Nanobody variants against a DUF1330 domain-containing protein

The target is a DUF1330 domain-containing protein from the Bacteroidota/Chlorobiota group.

Target sequence: MKNYIITQFIFLNEGKEEDFLQYEEAVLPLLKNHNGLLRWRIRPDKENIIHPAGDEQPFEIHIVYFDSKDDFLAYKNDPERLKHTGLAESAVKKIILIESEGTNRNEK

Starting nanobody, numbered sequentially along the chain: QVQLQESGGGLVQAGGSLRLSCAASGNTDSITFMGWYRQAPGKEREFVAGIVLGIPIYADSVKGRFTISRDNAKNTVYLQMNSLKPEDTAVYYCAALLEDSVLTYWGQGTQVTVSS

The predicted pose of the binder on its target:
Amino acid sequence: MKNYIITQFIFLNEGKEEDFLQYEEAVLPLLKNHNGLLRWRIRPDKENIIHPAGDEQPFEIHIVYFDSKDDFLAYKNDPERLKHTGLAESAVKKIILIESEGTNRNEK
Amino acid sequence: QVQLQESGGGLVQAGGSLRLSCAASGNTDSITFMGWYRQAPGKEREFVAGIVLGIPIYADSVKGRFTISRDNAKNTVYLQMNSLKPEDTAVYYCAALLEDSVLTYWGQGTQVTVSS
Repeated sequence: MKNYIITQFIFLNEGKEEDFLQYEEAVLPLLKNHNGLLRWRIRPDKENIIHPAGDEQPFEIHIVYFDSKDDFLAYKNDPERLKHTGLAESAVKKIILIESEGTNRNEK
Repeated sequence: QVQLQESGGGLVQAGGSLRLSCAASGNTDSITFMGWYRQAPGKEREFVAGIVLGIPIYADSVKGRFTISRDNAKNTVYLQMNSLKPEDTAVYYCAALLEDSVLTYWGQGTQVTVSS
């Protein structure tokens, strides 16, 4: 059951795209070890953001499903992910994060 | 929220030792990870050592030389750095994760300089 959903809007410091992609290459594969599923990984084009609430554009939008909040916490505390956190710190300007719980209709 | 305060940095000759401390205050009961990262000029911030859910973890470059420990009563982690090399020169940052936050909390950093 995928009952816990993390949605992230990820904004990068200028020129840090490659560093962030390197971070993702290292940590996104770890999701499967914690009952996590990267359902959507979206890289929007600026011209396709129709109604921005400000002048900043996210570099990527992630929607990740976990079986539970405990699985998300286990992923977050994964020693291999923690080894790469410094790379993300230099690359990421800010993240808007939405957590939600609900029925996973795609698995009924 | 937590606030992190590092101390114990300084100048030391190669082969010497230093002990860093990071004291946490605020919502300390929800801390799941406390640890150390370091950043040399022009380089990315890299993991050094940490305690995640009570279990120490180390970067390969410091195994056998550095030891991390935690005093739960004081919400303080210590990094004992032995056999220091010039390559260990960096600003050392304390970091923490909380159970109910996706944010990594960072201290202000403490400079460690290892001279040859």

All structures and binding changes here are computed predictions for each variant, not measurements.

1. The first step is T104D, in the binder's CDR3, where Thr104 only grazes the target's Thr85. The variant is predicted to bind worse than the starting design, which remains the baseline. It has no reliable pose from which to read contacts. One plausible cost is that aspartate must give up some of its surrounding water to approach Thr85, which offers no compensating charge.

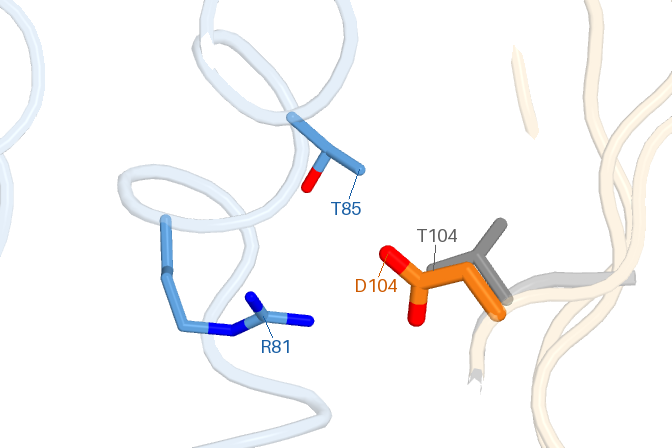
T104D beside the target's Arg81 and Thr85, with the old side chain in gray, the new one in orange and target residues in blue. These views use one predicted model apiece and draw its polar contacts as dashes; some don't hold up in repeat predictions, and the text doesn't count them.

2. L97F replaces the binder's CDR3 Leu97, which rests against the target's Lys76 and Leu82. The predicted effect on affinity is strongly detrimental, and the swap is dropped. The binder's placement becomes uncertain. Phenylalanine is just as nonpolar in character as leucine, so the likelier problem is shape: a broad, rigid ring may not fit where the smaller branched chain does.

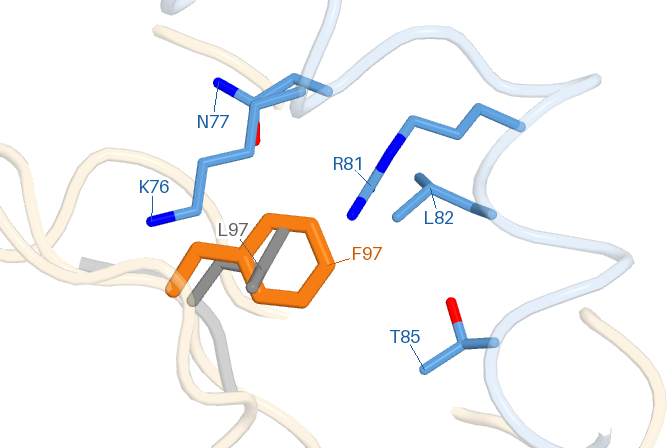
L97F with the target's Lys76, Leu82 and nearby residues.

3. T32Y changes the binder's Thr32 in CDR1, a hydrogen-bonding partner of the target's Asn77. As a variant of the baseline, it is expected to be a far weaker binder, so Thr32 stays. No dependable complex emerges. Tyrosine also has a hydroxyl, but holds it much farther from the backbone, probably too far out to keep the bond to Asn77.

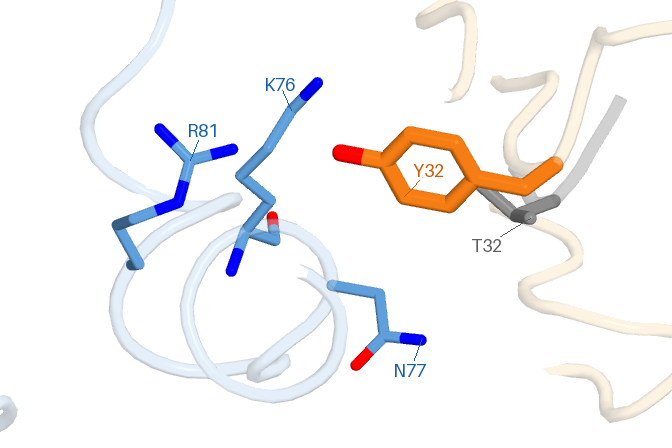
T32Y near the target's Lys76, Asn77 and Arg81.

4. I57P puts proline in place of the binder's CDR2 Ile57, which lies against the target's Pro79. The swap gives a severely compromised predicted affinity and is not kept. The model cannot place this variant with confidence. Proline has less reach than isoleucine, lacks a backbone NH and restricts the chain's geometry, so it may both remove the nonpolar contact and distort CDR2.

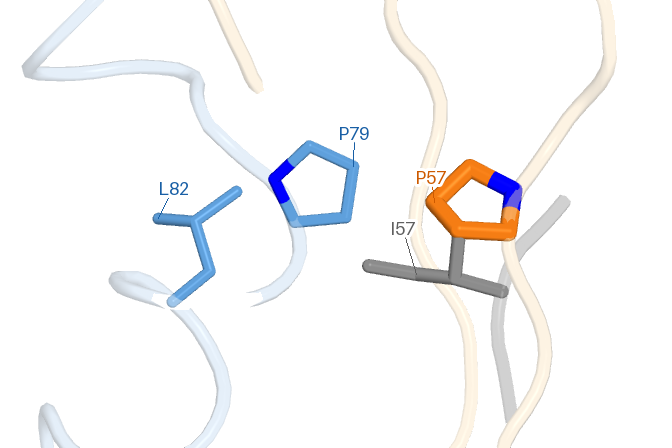
I57P opposite the target's Pro79 and Leu82.

5. F33W enlarges the binder's Phe33, a CDR1 residue whose ring sits on the target's Leu82. Should the binder carry this swap, its affinity is predicted to fall sharply, and the baseline stands. The resulting pose is too uncertain to interpret. The binder's Val52 and Leu97 also touch Leu82, so there may be too little room for tryptophan's fused rings.

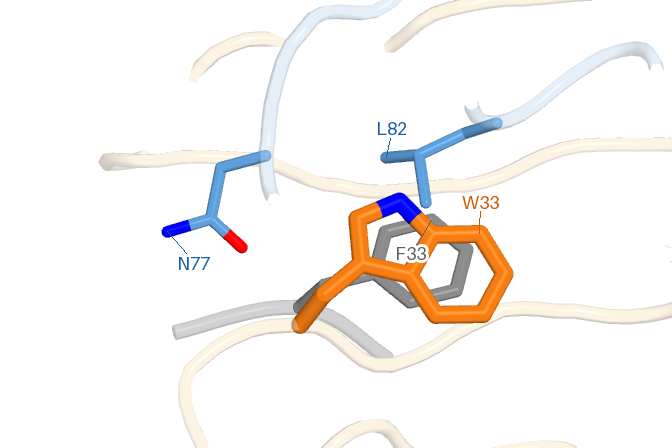
F33W with the target's Asn77 and Leu82.

6. F33E trades the same ring on the target's Leu82 for an acidic side chain. In the prediction this strongly disfavors binding, and it is discarded. There is no trustworthy binding arrangement to inspect. Glutamate would remove the aromatic surface and put a charge against a leucine, which can neither pair with it nor hydrogen-bond to it.

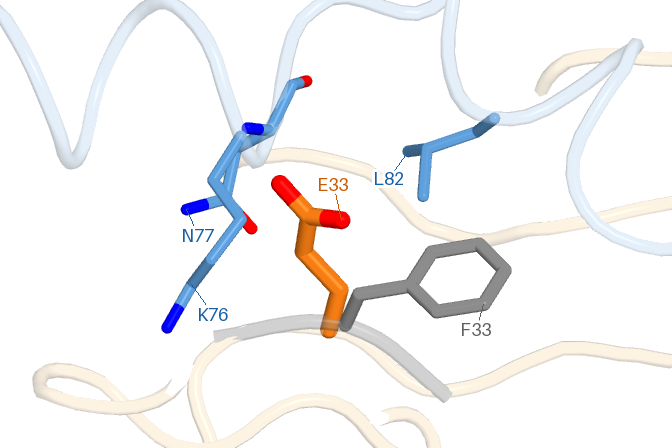
F33E laid onto the baseline's pose, near the target's Lys76, Asn77 and Leu82.

7. D100S removes the charge of the binder's CDR3 Asp100, which forms a salt bridge with the target's Lys69. The variant is predicted to bind about as well as the baseline and is not adopted. Ser100 has no lasting contact with the target. The salt bridge therefore seems to contribute little, as is common when water competes for both charged partners.

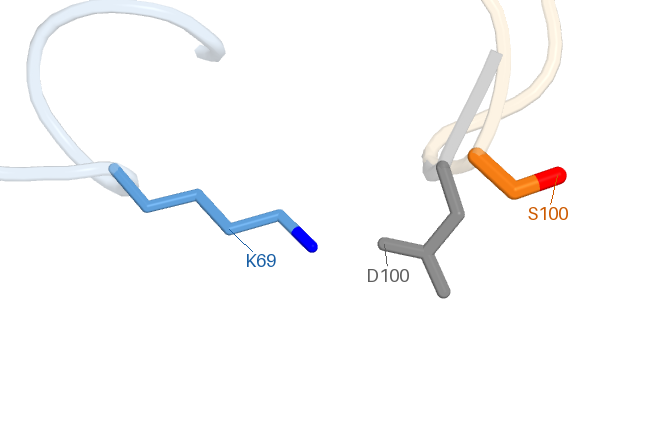
D100S and the target's Lys69.

8. F33I places an aliphatic side chain in CDR1 where the binder's Phe33 meets the target's Leu82. The computed effect on affinity is highly detrimental, so phenylalanine remains. The binder finds no well-defined position on the target. Being hydrophobic is apparently not enough here: isoleucine is shorter, branches next to the backbone and cannot present a flat face to Leu82.

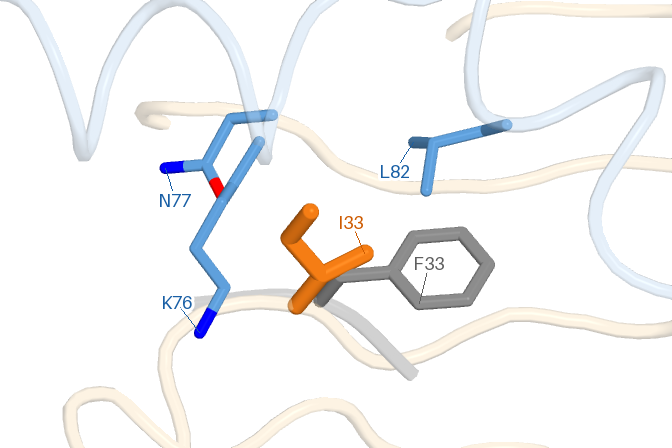
F33I alongside the target's Lys76, Asn77 and Leu82.

9. E99Y alters the binder's Glu99 in CDR3, which only brushes the target's Leu73 and Lys76. The variant is modelled as a roughly equally effective binder, and the baseline is unchanged. Tyr99 hydrogen-bonds to the target's Asp70 and leans on Leu73. Elsewhere, the binder's Arg45 gains a backbone-to-backbone hydrogen bond with the target's Leu87, and the binder's Val102 reaches the target's own Glu99. The binder's Leu98, however, loses its backbone hydrogen bond to the target's Lys76. These changes may offset one another, and the added contacts bring no clear predicted gain.

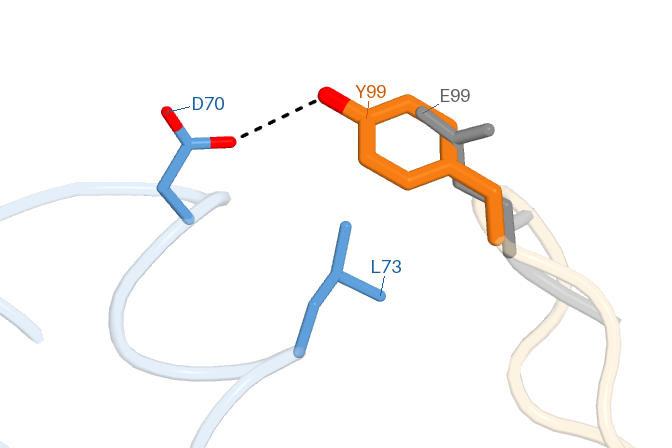
E99Y with the target's Asp70 and Leu73.

10. L97Y brings a phenolic ring to the CDR3 site where the binder's Leu97 touches the target's Lys76 and Leu82. Introduced into the binder, it gives a badly compromised predicted affinity and is set aside. Its docking is unresolved. Phenylalanine and tyrosine fare alike here, which points to the ring they share, more than the hydroxyl, as the difficulty.

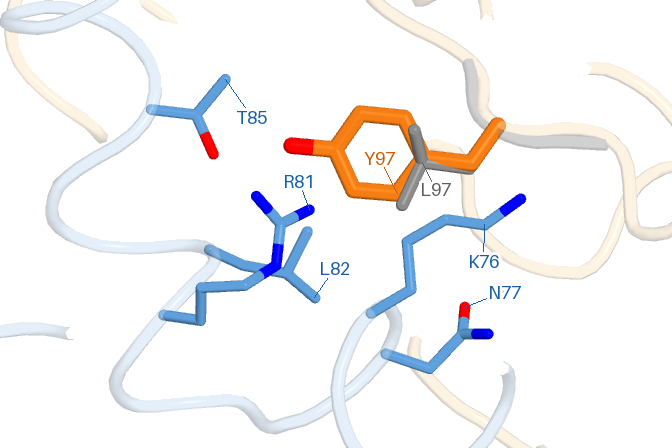
L97Y laid onto the baseline's pose, near the target's Lys76, Leu82 and neighboring residues.

11. T104L returns to the binder's Thr104 and its marginal contact with the target's Thr85. With this swap, affinity is expected to rise, and the variant becomes the baseline. Leu104 now packs against Thr85, and the surrounding contacts shift. The binder's Glu99 gains a backbone hydrogen bond to the target's Lys76, while the binder's Val102 settles against Lys76 and makes a backbone hydrogen bond to the target's Arg81. Packing is lost between the binder's Tyr37, Arg45 and Leu97 and the target's Thr85, Gly86 and Leu82, respectively. Taken with the aspartate result, this suggests that position 104 prefers a nonpolar chain long enough to reach Thr85, though the resettling of CDR3 may also contribute.

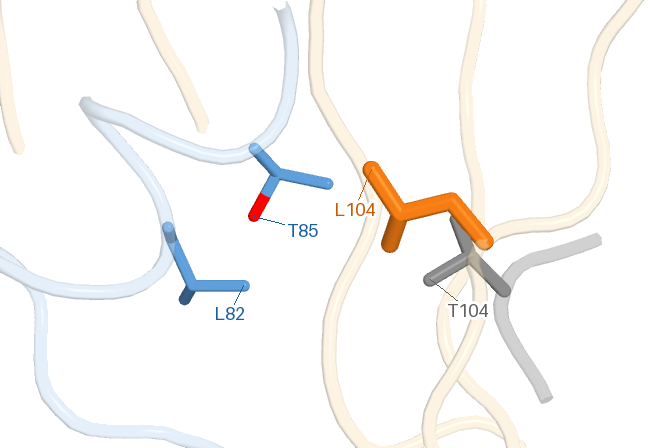
T104L beside the target's Leu82 and Thr85.

12. V52W replaces the binder's small CDR2 Val52, which is tucked against the target's Asn77 and Leu82. The swap is predicted to disfavor binding heavily and is not carried forward. No convincing pose is obtained. Valine already reaches both target residues, so the much larger tryptophan probably holds the surfaces apart.

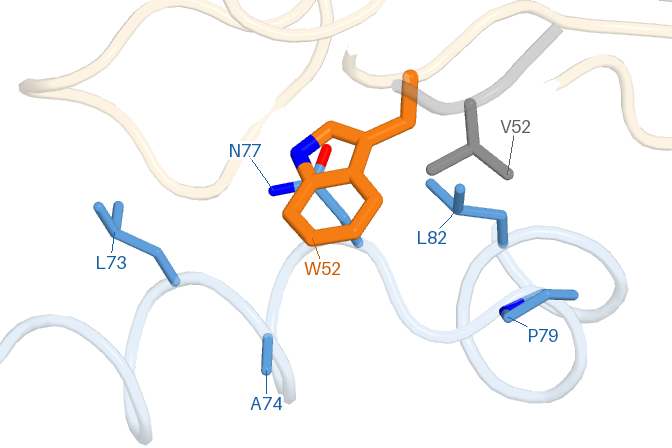
V52W among the target's Leu73, Ala74, Asn77, Pro79 and Leu82.

13. L98I exchanges the binder's CDR3 Leu98 for its isomer, at a position that in the current baseline has only slight contact with the target's Lys76. The variant is expected to bind about as well, and Leu98 is retained. Ile98 likewise just skims Lys76. With so little of the side chain engaged, moving its branch point probably changes little at the interface.

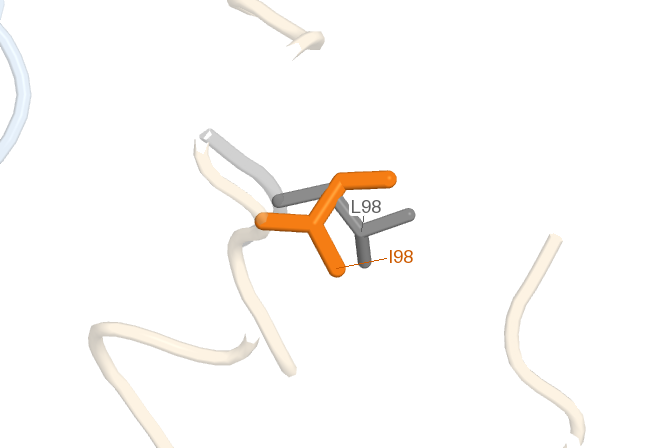
L98I, with no target residue close enough to be drawn.

14. F33Y adds a hydroxyl to the binder's Phe33, the CDR1 ring on the target's Leu82. The predicted effect on affinity is beneficial, and the swap joins T104L in the baseline. Tyr33 keeps the packing on Leu82 and shows no new hydrogen bond to the target, so the contacts do not explain the gain. Set against tryptophan, glutamate and isoleucine, tried on the earlier baseline, it does suggest that the site needs a single six-membered aromatic ring.

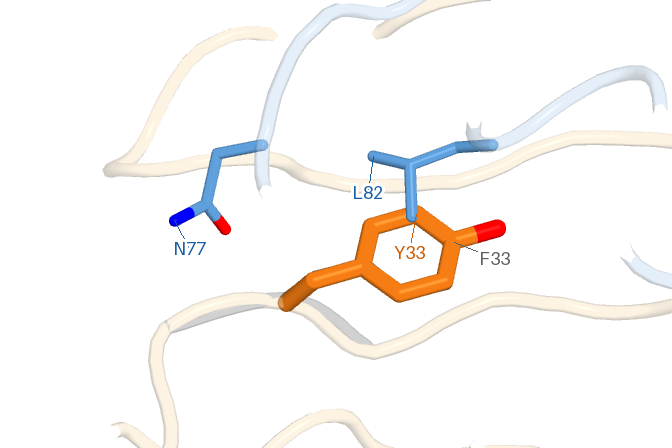
F33Y with the target's Asn77 and Leu82.

15. V52H puts a polar ring in place of the binder's Val52, between the target's Asn77 and Leu82. It is predicted to be a much weaker binder than the baseline, so valine stays. His52 still touches Asn77 but no longer packs on Leu82. Like the tryptophan result, this fits a tight site where a compact, nonpolar side chain meets Leu82 better than a ring can.

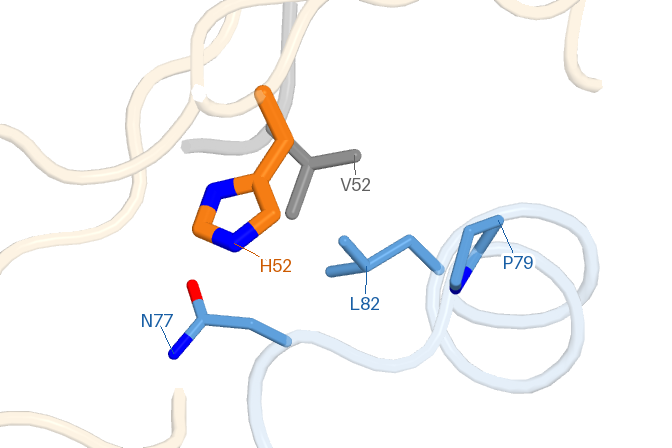
V52H near the target's Asn77, Pro79 and Leu82.

16. L53F changes the binder's CDR2 Leu53, which makes only glancing contact with the target's Asn77. The swap gives an improved computed affinity and is kept. Phe53 lies against both Asn77 and the target's Leu73. Unlike its neighbor at position 52, this site appears to have spare room, and the ring probably helps by covering nonpolar surface that leucine leaves unused.

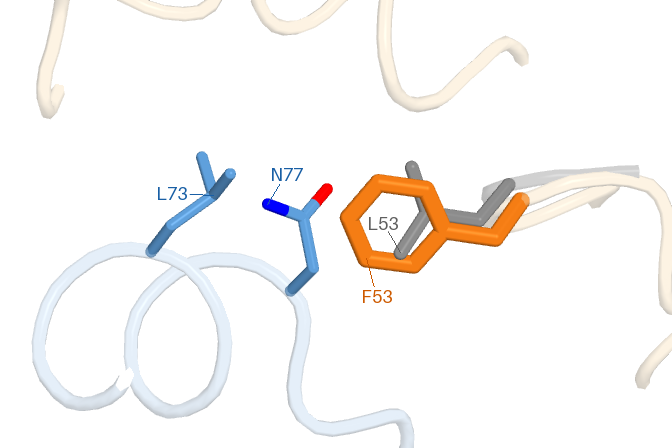
L53F with the target's Leu73 and Asn77.

The best design carries F33Y, L53F and T104L. It is predicted to bind far better than the starting nanobody, although confidence in its modelled interface is only moderate.

Final sequence: QVQLQESGGGLVQAGGSLRLSCAASGNTDSITYMGWYRQAPGKEREFVAGIVFGIPIYADSVKGRFTISRDNAKNTVYLQMNSLKPEDTAVYYCAALLEDSVLLYWGQGTQVTVSS

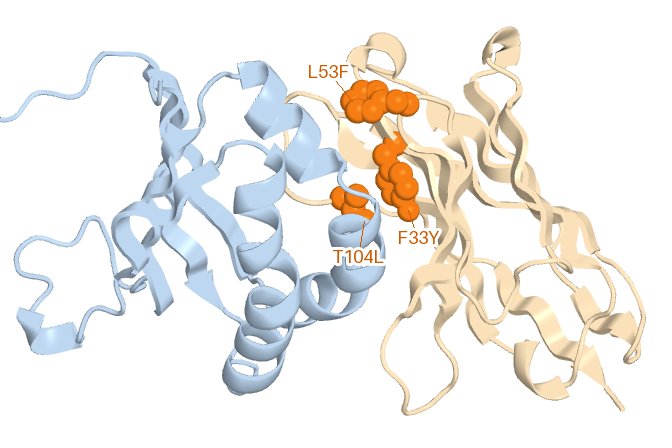
The final complex, with the target in pale blue, the binder in pale orange and the side chains that differ from the start as orange spheres.

The predictions favor a binder that fits closely along the target's largely helical stretch from Phe72 to Glu89, especially around Lys76, Asn77 and Leu82. On the binder, they favor a six-membered aromatic ring at position 33 against Leu82, with tyrosine the best tried, and a compact valine at 52 against Asn77 and Leu82. They also favor keeping Thr32 for its hydrogen bond to Asn77, Ile57 on Pro79 and Leu97 on Lys76. Larger nonpolar side chains are favored at two positions that start with little contact: phenylalanine at 53, reaching the target's Leu73 and Asn77, and leucine at 104, reaching its Thr85.

Other modelled contacts support this core, though their residues are not varied here. The binder's Val102 and Leu103 together cover the target's nonpolar Phe72, Val92, Ile95 and Leu97. In the binder's framework, Tyr37 hydrogen-bonds to the target's Thr85 and Leu82 backbone, Phe47 rests on Lys83, and Arg45 forms a salt bridge with Glu89, which Trp106 also touches.

The swaps tried at binder positions 98, 99 and 100 make little predicted difference. The predictions argue against rings at 52 or 97, tyrosine at 32, proline at 57, tryptophan or isoleucine at 33, and acidic side chains at 33 or 104.